Fitting a minibinder to an SMI1/KNR4 family protein

The chemical problem at this site is a mixed surface made largely of loops. The target, an SMI1/KNR4 family protein from Acidimicrobiales, presents aromatic rings, charges of both signs and a run of glycines with exposed backbone, all of which a 72-residue minibinder has to accommodate at once. The structures and changes in binding described here are computed, not measured.

Target sequence: MPGHLRSCDDEAMGAPVDRELLDRLDAALAAIAEAVPWAERSANRVVWATGAADAGNDVDDDLGDVARFDRQCSEIRAADVGNGWFVHPADRRRPRSDVPTEIDGFGPCTPFGSSGGGDWFVLSADGSVWMLPPSTIRNGHYEPGPVAITQVAPSIRGFVEVILAAATSEP

Starting binder: MRVDLYAYIRDPDGEATWVRFKEAELDEGEYRTYTLRHDDEEYEFRVVIRNGRPKVTQLNARGRIYVYAEIA

The predicted pose of the binder on its target:
Amino acid sequence: MPGHLRSCDDEAMGAPVDRELLDRLDAALAAIAEAVPWAERSANRVVWATGAADAGNDVDDDLGDVARFDRQCSEIRAADVGNGWFVHPADRRRPRSDVPTEIDGFGPCTPFGSSGGGDWFVLSADGSVWMLPPSTIRNGHYEPGPVAITQVAPSIRGFVEVILAAATSEP
Amino acid sequence: MRVDLYAYIRDPDGEATWVRFKEAELDEGEYRTYTLRHDDEEYEFRVVIRNGRPKVTQLNARGRIYVYAEIA
Repeated sequence: MPGHLRSCDDEAMGAPVDRELLDRLDAALAAIAEAVPWAERSANRVVWATGAADAGNDVDDDLGDVARFDRQCSEIRAADVGNGWFVHPADRRRPRSDVPTEIDGFGPCTPFGSSGGGDWFVLSADGSVWMLPPSTIRNGHYEPGPVAITQVAPSIRGFVEVILAAATSEP
Repeated sequence: MRVDLYAYIRDPDGEATWVRFKEAELDEGEYRTYTLRHDDEEYEFRVVIRNGRPKVTQLNARGRIYVYAEIA
């Protein structure tokens, strides 16, 4: 068998979120806050993790990719990008009856964020990121409605790159 | 101009509804931050009047409630 060559494009999309990507996002959000009179920095920023050693305590192995993300930053606020993009702090993601942890007809999911339009952002079992438009949630079971769920990105890194692209789109 | 502020509230055991909860008066270029309290959580949002139309930006959205403005 000849040697296996890695695809650089596939690795970039599937690679873990790194500090350099988050720094670029934070700079883009800061630029929006400087350019837009009503946009506050506090609503447009990356919030960095401050207890990296404490963040290493795994609360839920099902949040592996999210837990690795949380070691680097505690929250993303992109209120003034499109309709708003938010990655919630880990202590705001615990299971509740009104938080989606299962999508009827699709499978289990891990909620980690939301839009300013009432959508949830969740990780599916394969690590892809999906947007769940507003619909009924009963005991953690999201019941799909007339507006379909959509895949936003193939990974959490891809999701951050989507936000960055939206934040840096030309005027 | 006068605007009505609505909250889209998702009931965990029932239907989602629109509830008008505030009337506001803002002029072109003006912006103001408002707070809505629901289920012991506070939701912050900003209303801006641009080009004769209101725009609402949620500042701490969490997927359960979002706010919309309409010209009264």

Initially, binder Y31, R46, V48 and R50 gather around target W38, and binder R10 reaches target G118, S135 and I137. The binder loop from A61 to R64 lies along target F86, H88, S114 and W120. Each design is made from the running best and compared with it.

P12→R/T57→V/G63→R seems to diminish predicted affinity. V57 adds target F86 and G116 to threonine's contact with A79, but R63 gives up glycine's backbone hydrogen bonds to target S114 and W120 and brings positive charge near target R96. R12 finds no steady partner. The pose shifts, and new bonds from binder K55 and R64 apparently do not repay the losses.

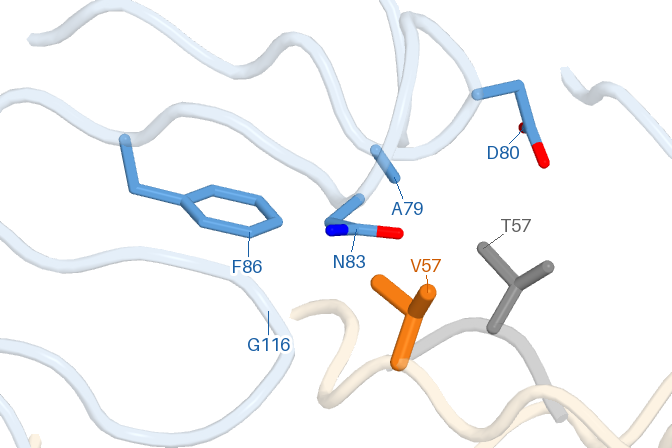
T57→V near target A79, F86 and G116, with the old side chain gray, the new one orange and target residues blue. Only one of the repeated predictions is pictured each time, with dashes for its possible hydrogen bonds; the text counts only contacts that most of the models share.

For R10→T/P12→W/T57→W, the predicted verdict is much worse binding. No reliable pose emerges, so explanations are inferences. Threonine is probably too short to reproduce R10's bonds to the backbone of target G118 and S135, and tryptophan may crowd target A79 from strand position 57.

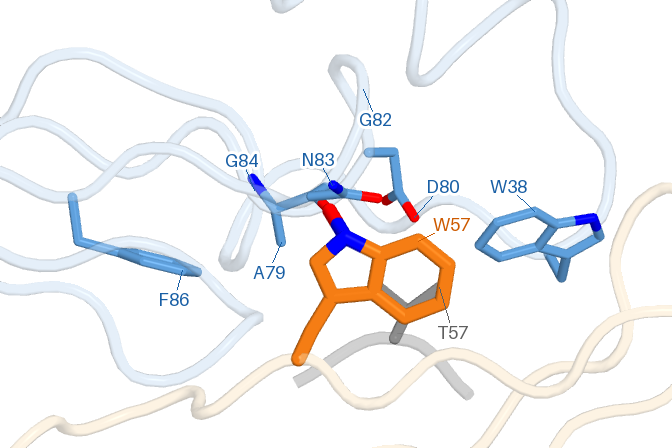
T57→W among target W38, A79, D80 and F86.

With E41→Q/L59→A/G63→S, the modelled complex weakens greatly and its arrangement is uncertain. Binder E41 had no steady contact and L59 only grazed the target. Suspicion falls on position 63, where a side chain could disturb the loop's backbone bonds, though it is not tested alone.

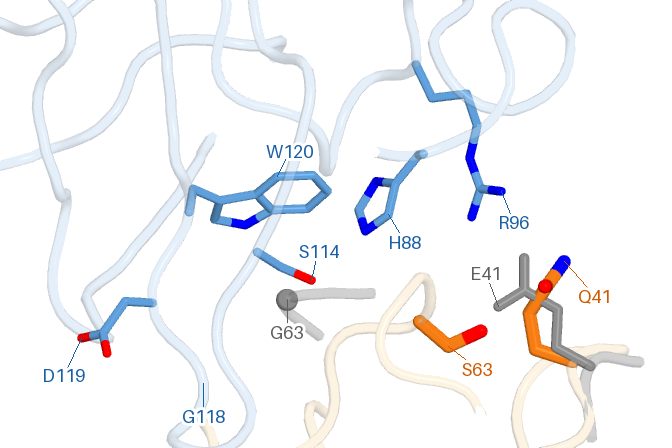
G63→S/E41→Q laid onto the earlier pose, with target H88, S114 and W120.

The A61→R/R62→E/G63→A variant is predicted to be a weaker binder, again without a dependable pose. Glutamate ought to suit nearby target R92, but it arrives with a long, charged replacement for the alanine against target F86, and with the loss of the glycine.

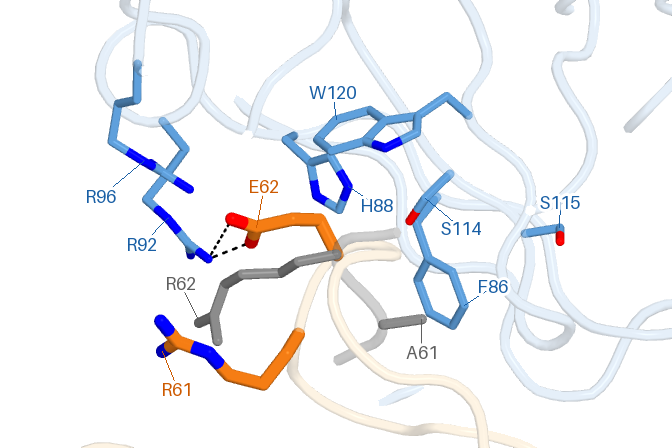
A61→R/R62→E near target F86, H88 and R92.

When R10→N/T57→Y/N60→L is introduced, the computed complex is far weaker and cannot be placed with confidence. Asparagine can hydrogen-bond but lacks arginine's reach, and tyrosine puts a ring beside target A79. Binder N60 had only brushed target F86.

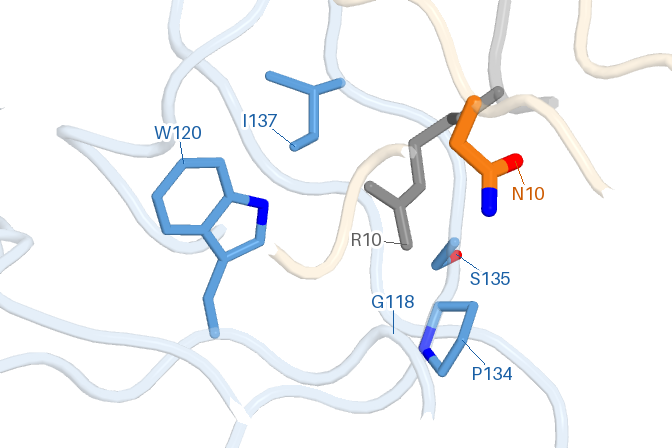
R10→N laid onto the earlier pose, with target G118, S135 and I137.

Y8→F/Q58→L/R62→I probably makes a better binder, by the prediction. Loop residue R62 had sat near the like charge of target R92, whereas isoleucine rests against target H88 and W120. That is a plausible source of the gain, since F8 keeps its contact with target P134 and L58 remains peripheral. Although binder A61 loses its bond to target H88, this becomes the running best.

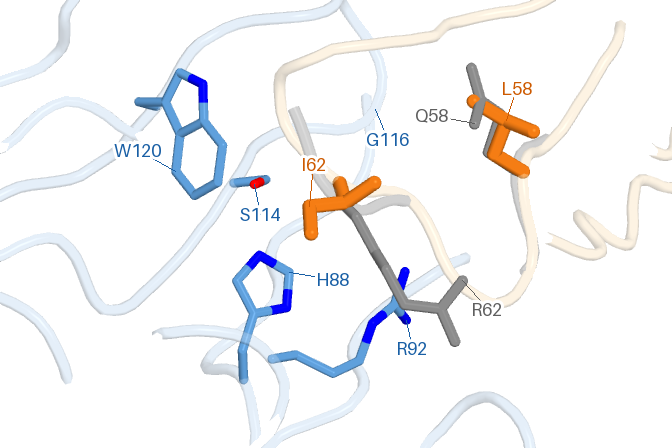
R62→I/Q58→L with target H88, R92, G116 and W120.

T57→K/A61→F/G63→N seems to diminish predicted affinity sharply, leaving no trustworthy pose. All three side chains grow, where small residues had approached target A79, F86 and S114. Crowding is a reasonable guess.

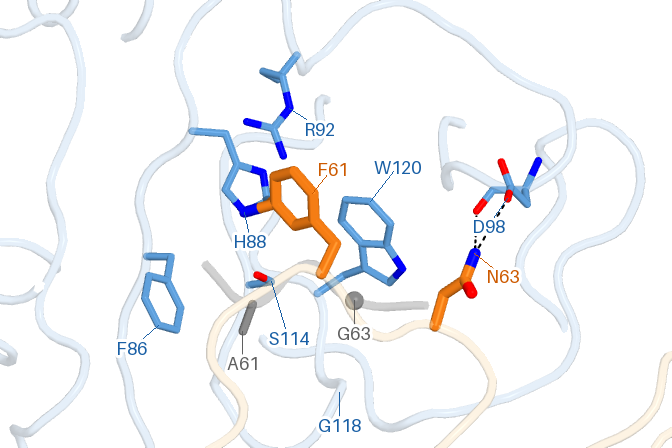
A61→F/G63→N near target F86, H88, S114 and W120.

For L58→F/L59→A/A61→V, the computed verdict is much worse, and the docking is unresolved. Alanine shortens the leucine that by now lies against target A43, while a ring at 58 and a branched residue at 61 may fit poorly around target F86.

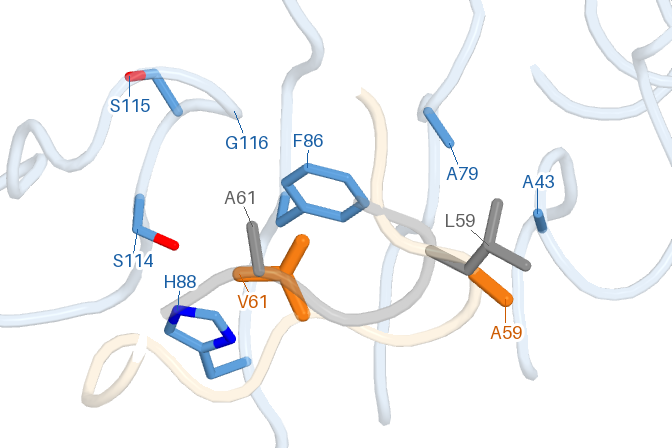
A61→V/L59→A with target A43, F86 and G116.

With L58→S/A61→P/I62→D, the modelled complex strengthens. Where leucine only skimmed the surface, S58 hydrogen-bonds to the backbone of target G116. P61 extends alanine's contact with target F86 to S115 and G116, and its backbone bonds to H88 and S114, perhaps because proline steadies the loop. D62 gives up isoleucine's packing, and binder D39 gains a salt bridge to target R96. All three replacements enter the running best.

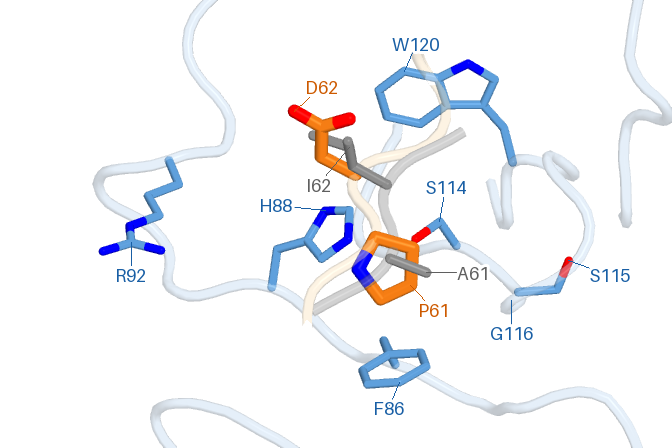
A61→P/I62→D beside target F86, H88, S115 and G116.

The D39→E/R46→W/S58→A variant is predicted to bind far more weakly, with no settled pose. Strand residue R46 had bonded to the backbone of target W38 and paired with E40 and D80, and tryptophan cannot supply that charge. Alanine also removes the hydroxyl that suited target G116.

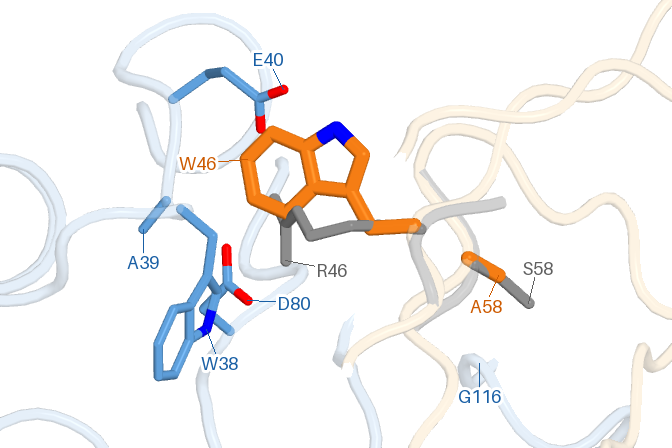
R46→W/S58→A laid onto the earlier pose, with target W38, E40, D80 and G116.

When R10→K/T57→M/Y66→K is introduced, the predicted complex is much weaker and its geometry undetermined. Lysine keeps R10's charge but not its flat, multiply bonding tip. The design also removes the binder ring lying on target G117 and G118 and lengthens residue 57, so the cause is ambiguous.

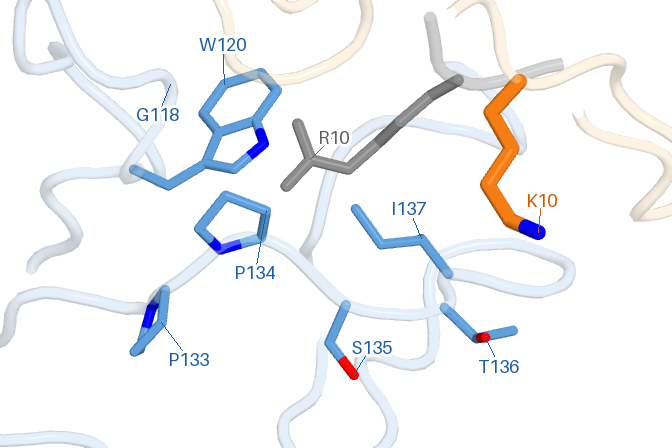
R10→K near target G118, W120, S135 and I137.

P12→I/R46→K/R50→Q probably makes a worse binder in the model. Much survives: I12 keeps the backbone bond to target S97, Q50 still meets target W38, and K46 holds W38 and D80. However, the salt bridges from binder 46 to target E40 and binder D39 to target R96 disappear, which may explain the decline.

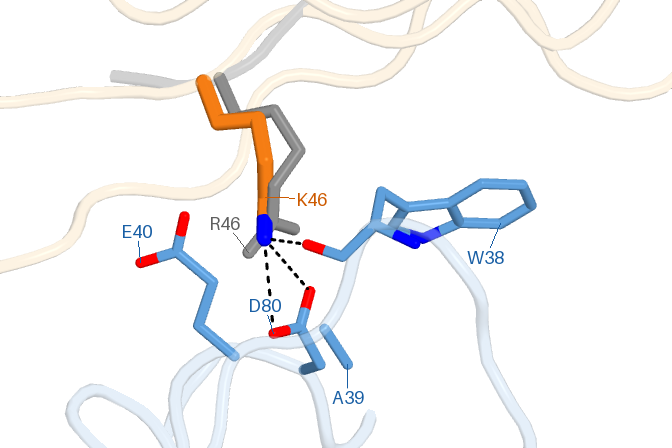
R46→K with target W38, E40 and D80.

A16→I/D27→E/T57→A seems to enhance predicted affinity. Binder A16 had no steady contact, but isoleucine reaches target P134 and S135, and nearby binder G14 gains a backbone-to-backbone bond with target I137. E27 stays off the interface, and A57 touches target A79 more lightly than threonine did. The better-seated second strand may be responsible, and the three pass together into the running best.

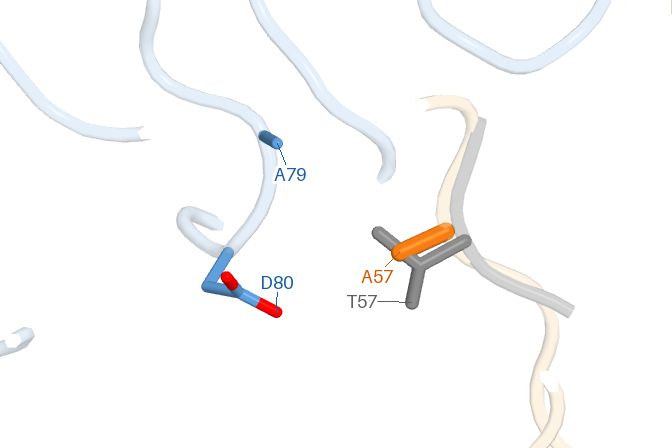
T57→A beside target A79 and D80.

For R10→I/R50→Q/S58→K, the predicted verdict is much worse. I10 loses arginine's hold on target S135 and I137, and K58 loses serine's bond to target G116, while Q50 stays on target W38. Binder D13 and P61 also lose backbone bonds, suggesting a wider loosening.

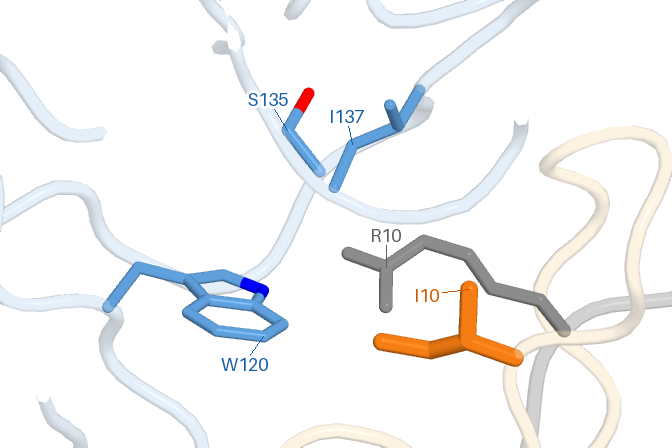
R10→I with target W120, S135 and I137.

With G14→E/R50→H/G63→Y, the computed complex weakens greatly. E14 gains a salt bridge to target R138, Y63 lies against target H88, G113, S114 and W120, and H50 keeps target W38. Yet the glycines' backbone bonds to target I137 and W120 vanish, as do the links from binder D13 and E15 to target R138. Added side-chain contact appears a poor exchange for close backbone approach.

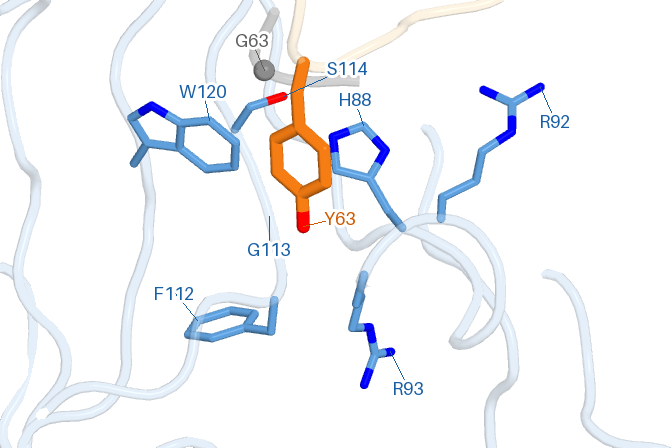
G63→Y among target H88, G113, S114 and W120.

The R10→Q/R50→Y/D62→Q variant is predicted to be a far weaker binder. Q10 preserves the contacts with target S135 and I137, Y50 still meets target W38, and Q62 remains marginal. Binder G14 loses its bond to target I137 and S58 its packing on target G116, but the contacts hardly explain so large a drop.

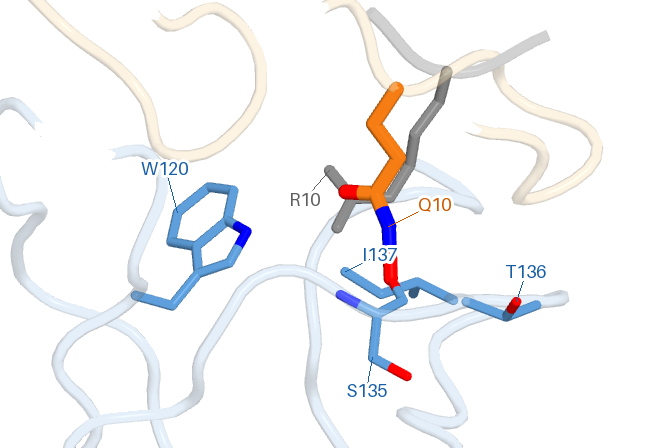
R10→Q near target W120, S135, T136 and I137.

When A57→Y/S58→T/L59→F is introduced, the modelled complex is much weaker and has no credible pose. Threonine retains a hydroxyl, but three consecutive binder residues grow beside target A79, F86 and G116, where there may be too little room.

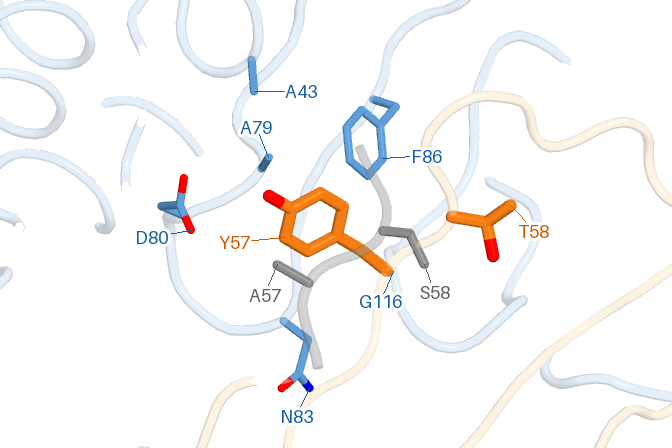
A57→Y/S58→T near target A79, D80, F86 and G116.

The best design overall is therefore the one completed by A16→I/D27→E/T57→A, which also carries Y8→F/Q58→S/A61→P/R62→D relative to the start. Its interface is modelled with confidence, and its predicted binding is far better than the starting binder's.

Final binder: MRVDLYAFIRDPDGEITWVRFKEAELEEGEYRTYTLRHDDEEYEFRVVIRNGRPKVASLNPDGRIYVYAEIA

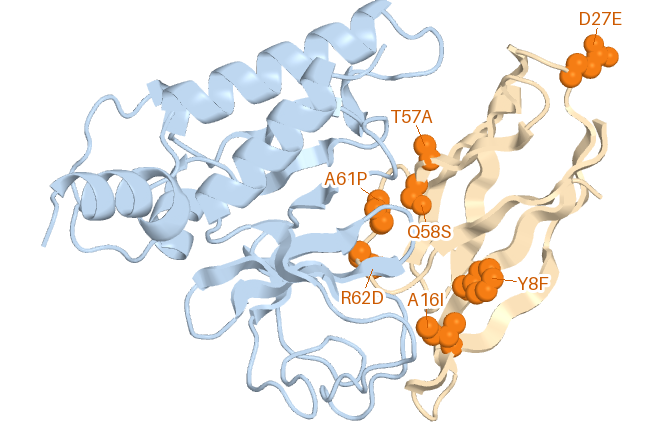
The final complex, with the target pale blue, the binder pale orange and side chains that differ from the start as orange spheres.

The predictions favor a binder that meets this target's exposed backbone closely, though replacements always came in threes and single preferences remain inferences. Along target P134 to R138, they favor arginine at binder 10, glycine at 14, an acid at 15 and hydrophobic isoleucine at 16. Around target W38, they favor binder Y31 and V48, with R46 also pairing with target D80. Binder position 50 keeps its contact with several side chains, but no design replacing its arginine improves.

Across target F86, H88 and G116 to W120, the preferred binder residues are a small hydroxyl at 58, proline at 61, glycine at 63 and an aromatic ring at 66, with R64 reaching target D98. Isoleucine and aspartate at 62 both appear in improved designs, suggesting that shedding positive charge near target R92 helps, although glutamate and glutamine appear in poorer ones. The changes to avoid are enlarging binder 57, adding side chains at 14 or 63, and giving up R10 or R46.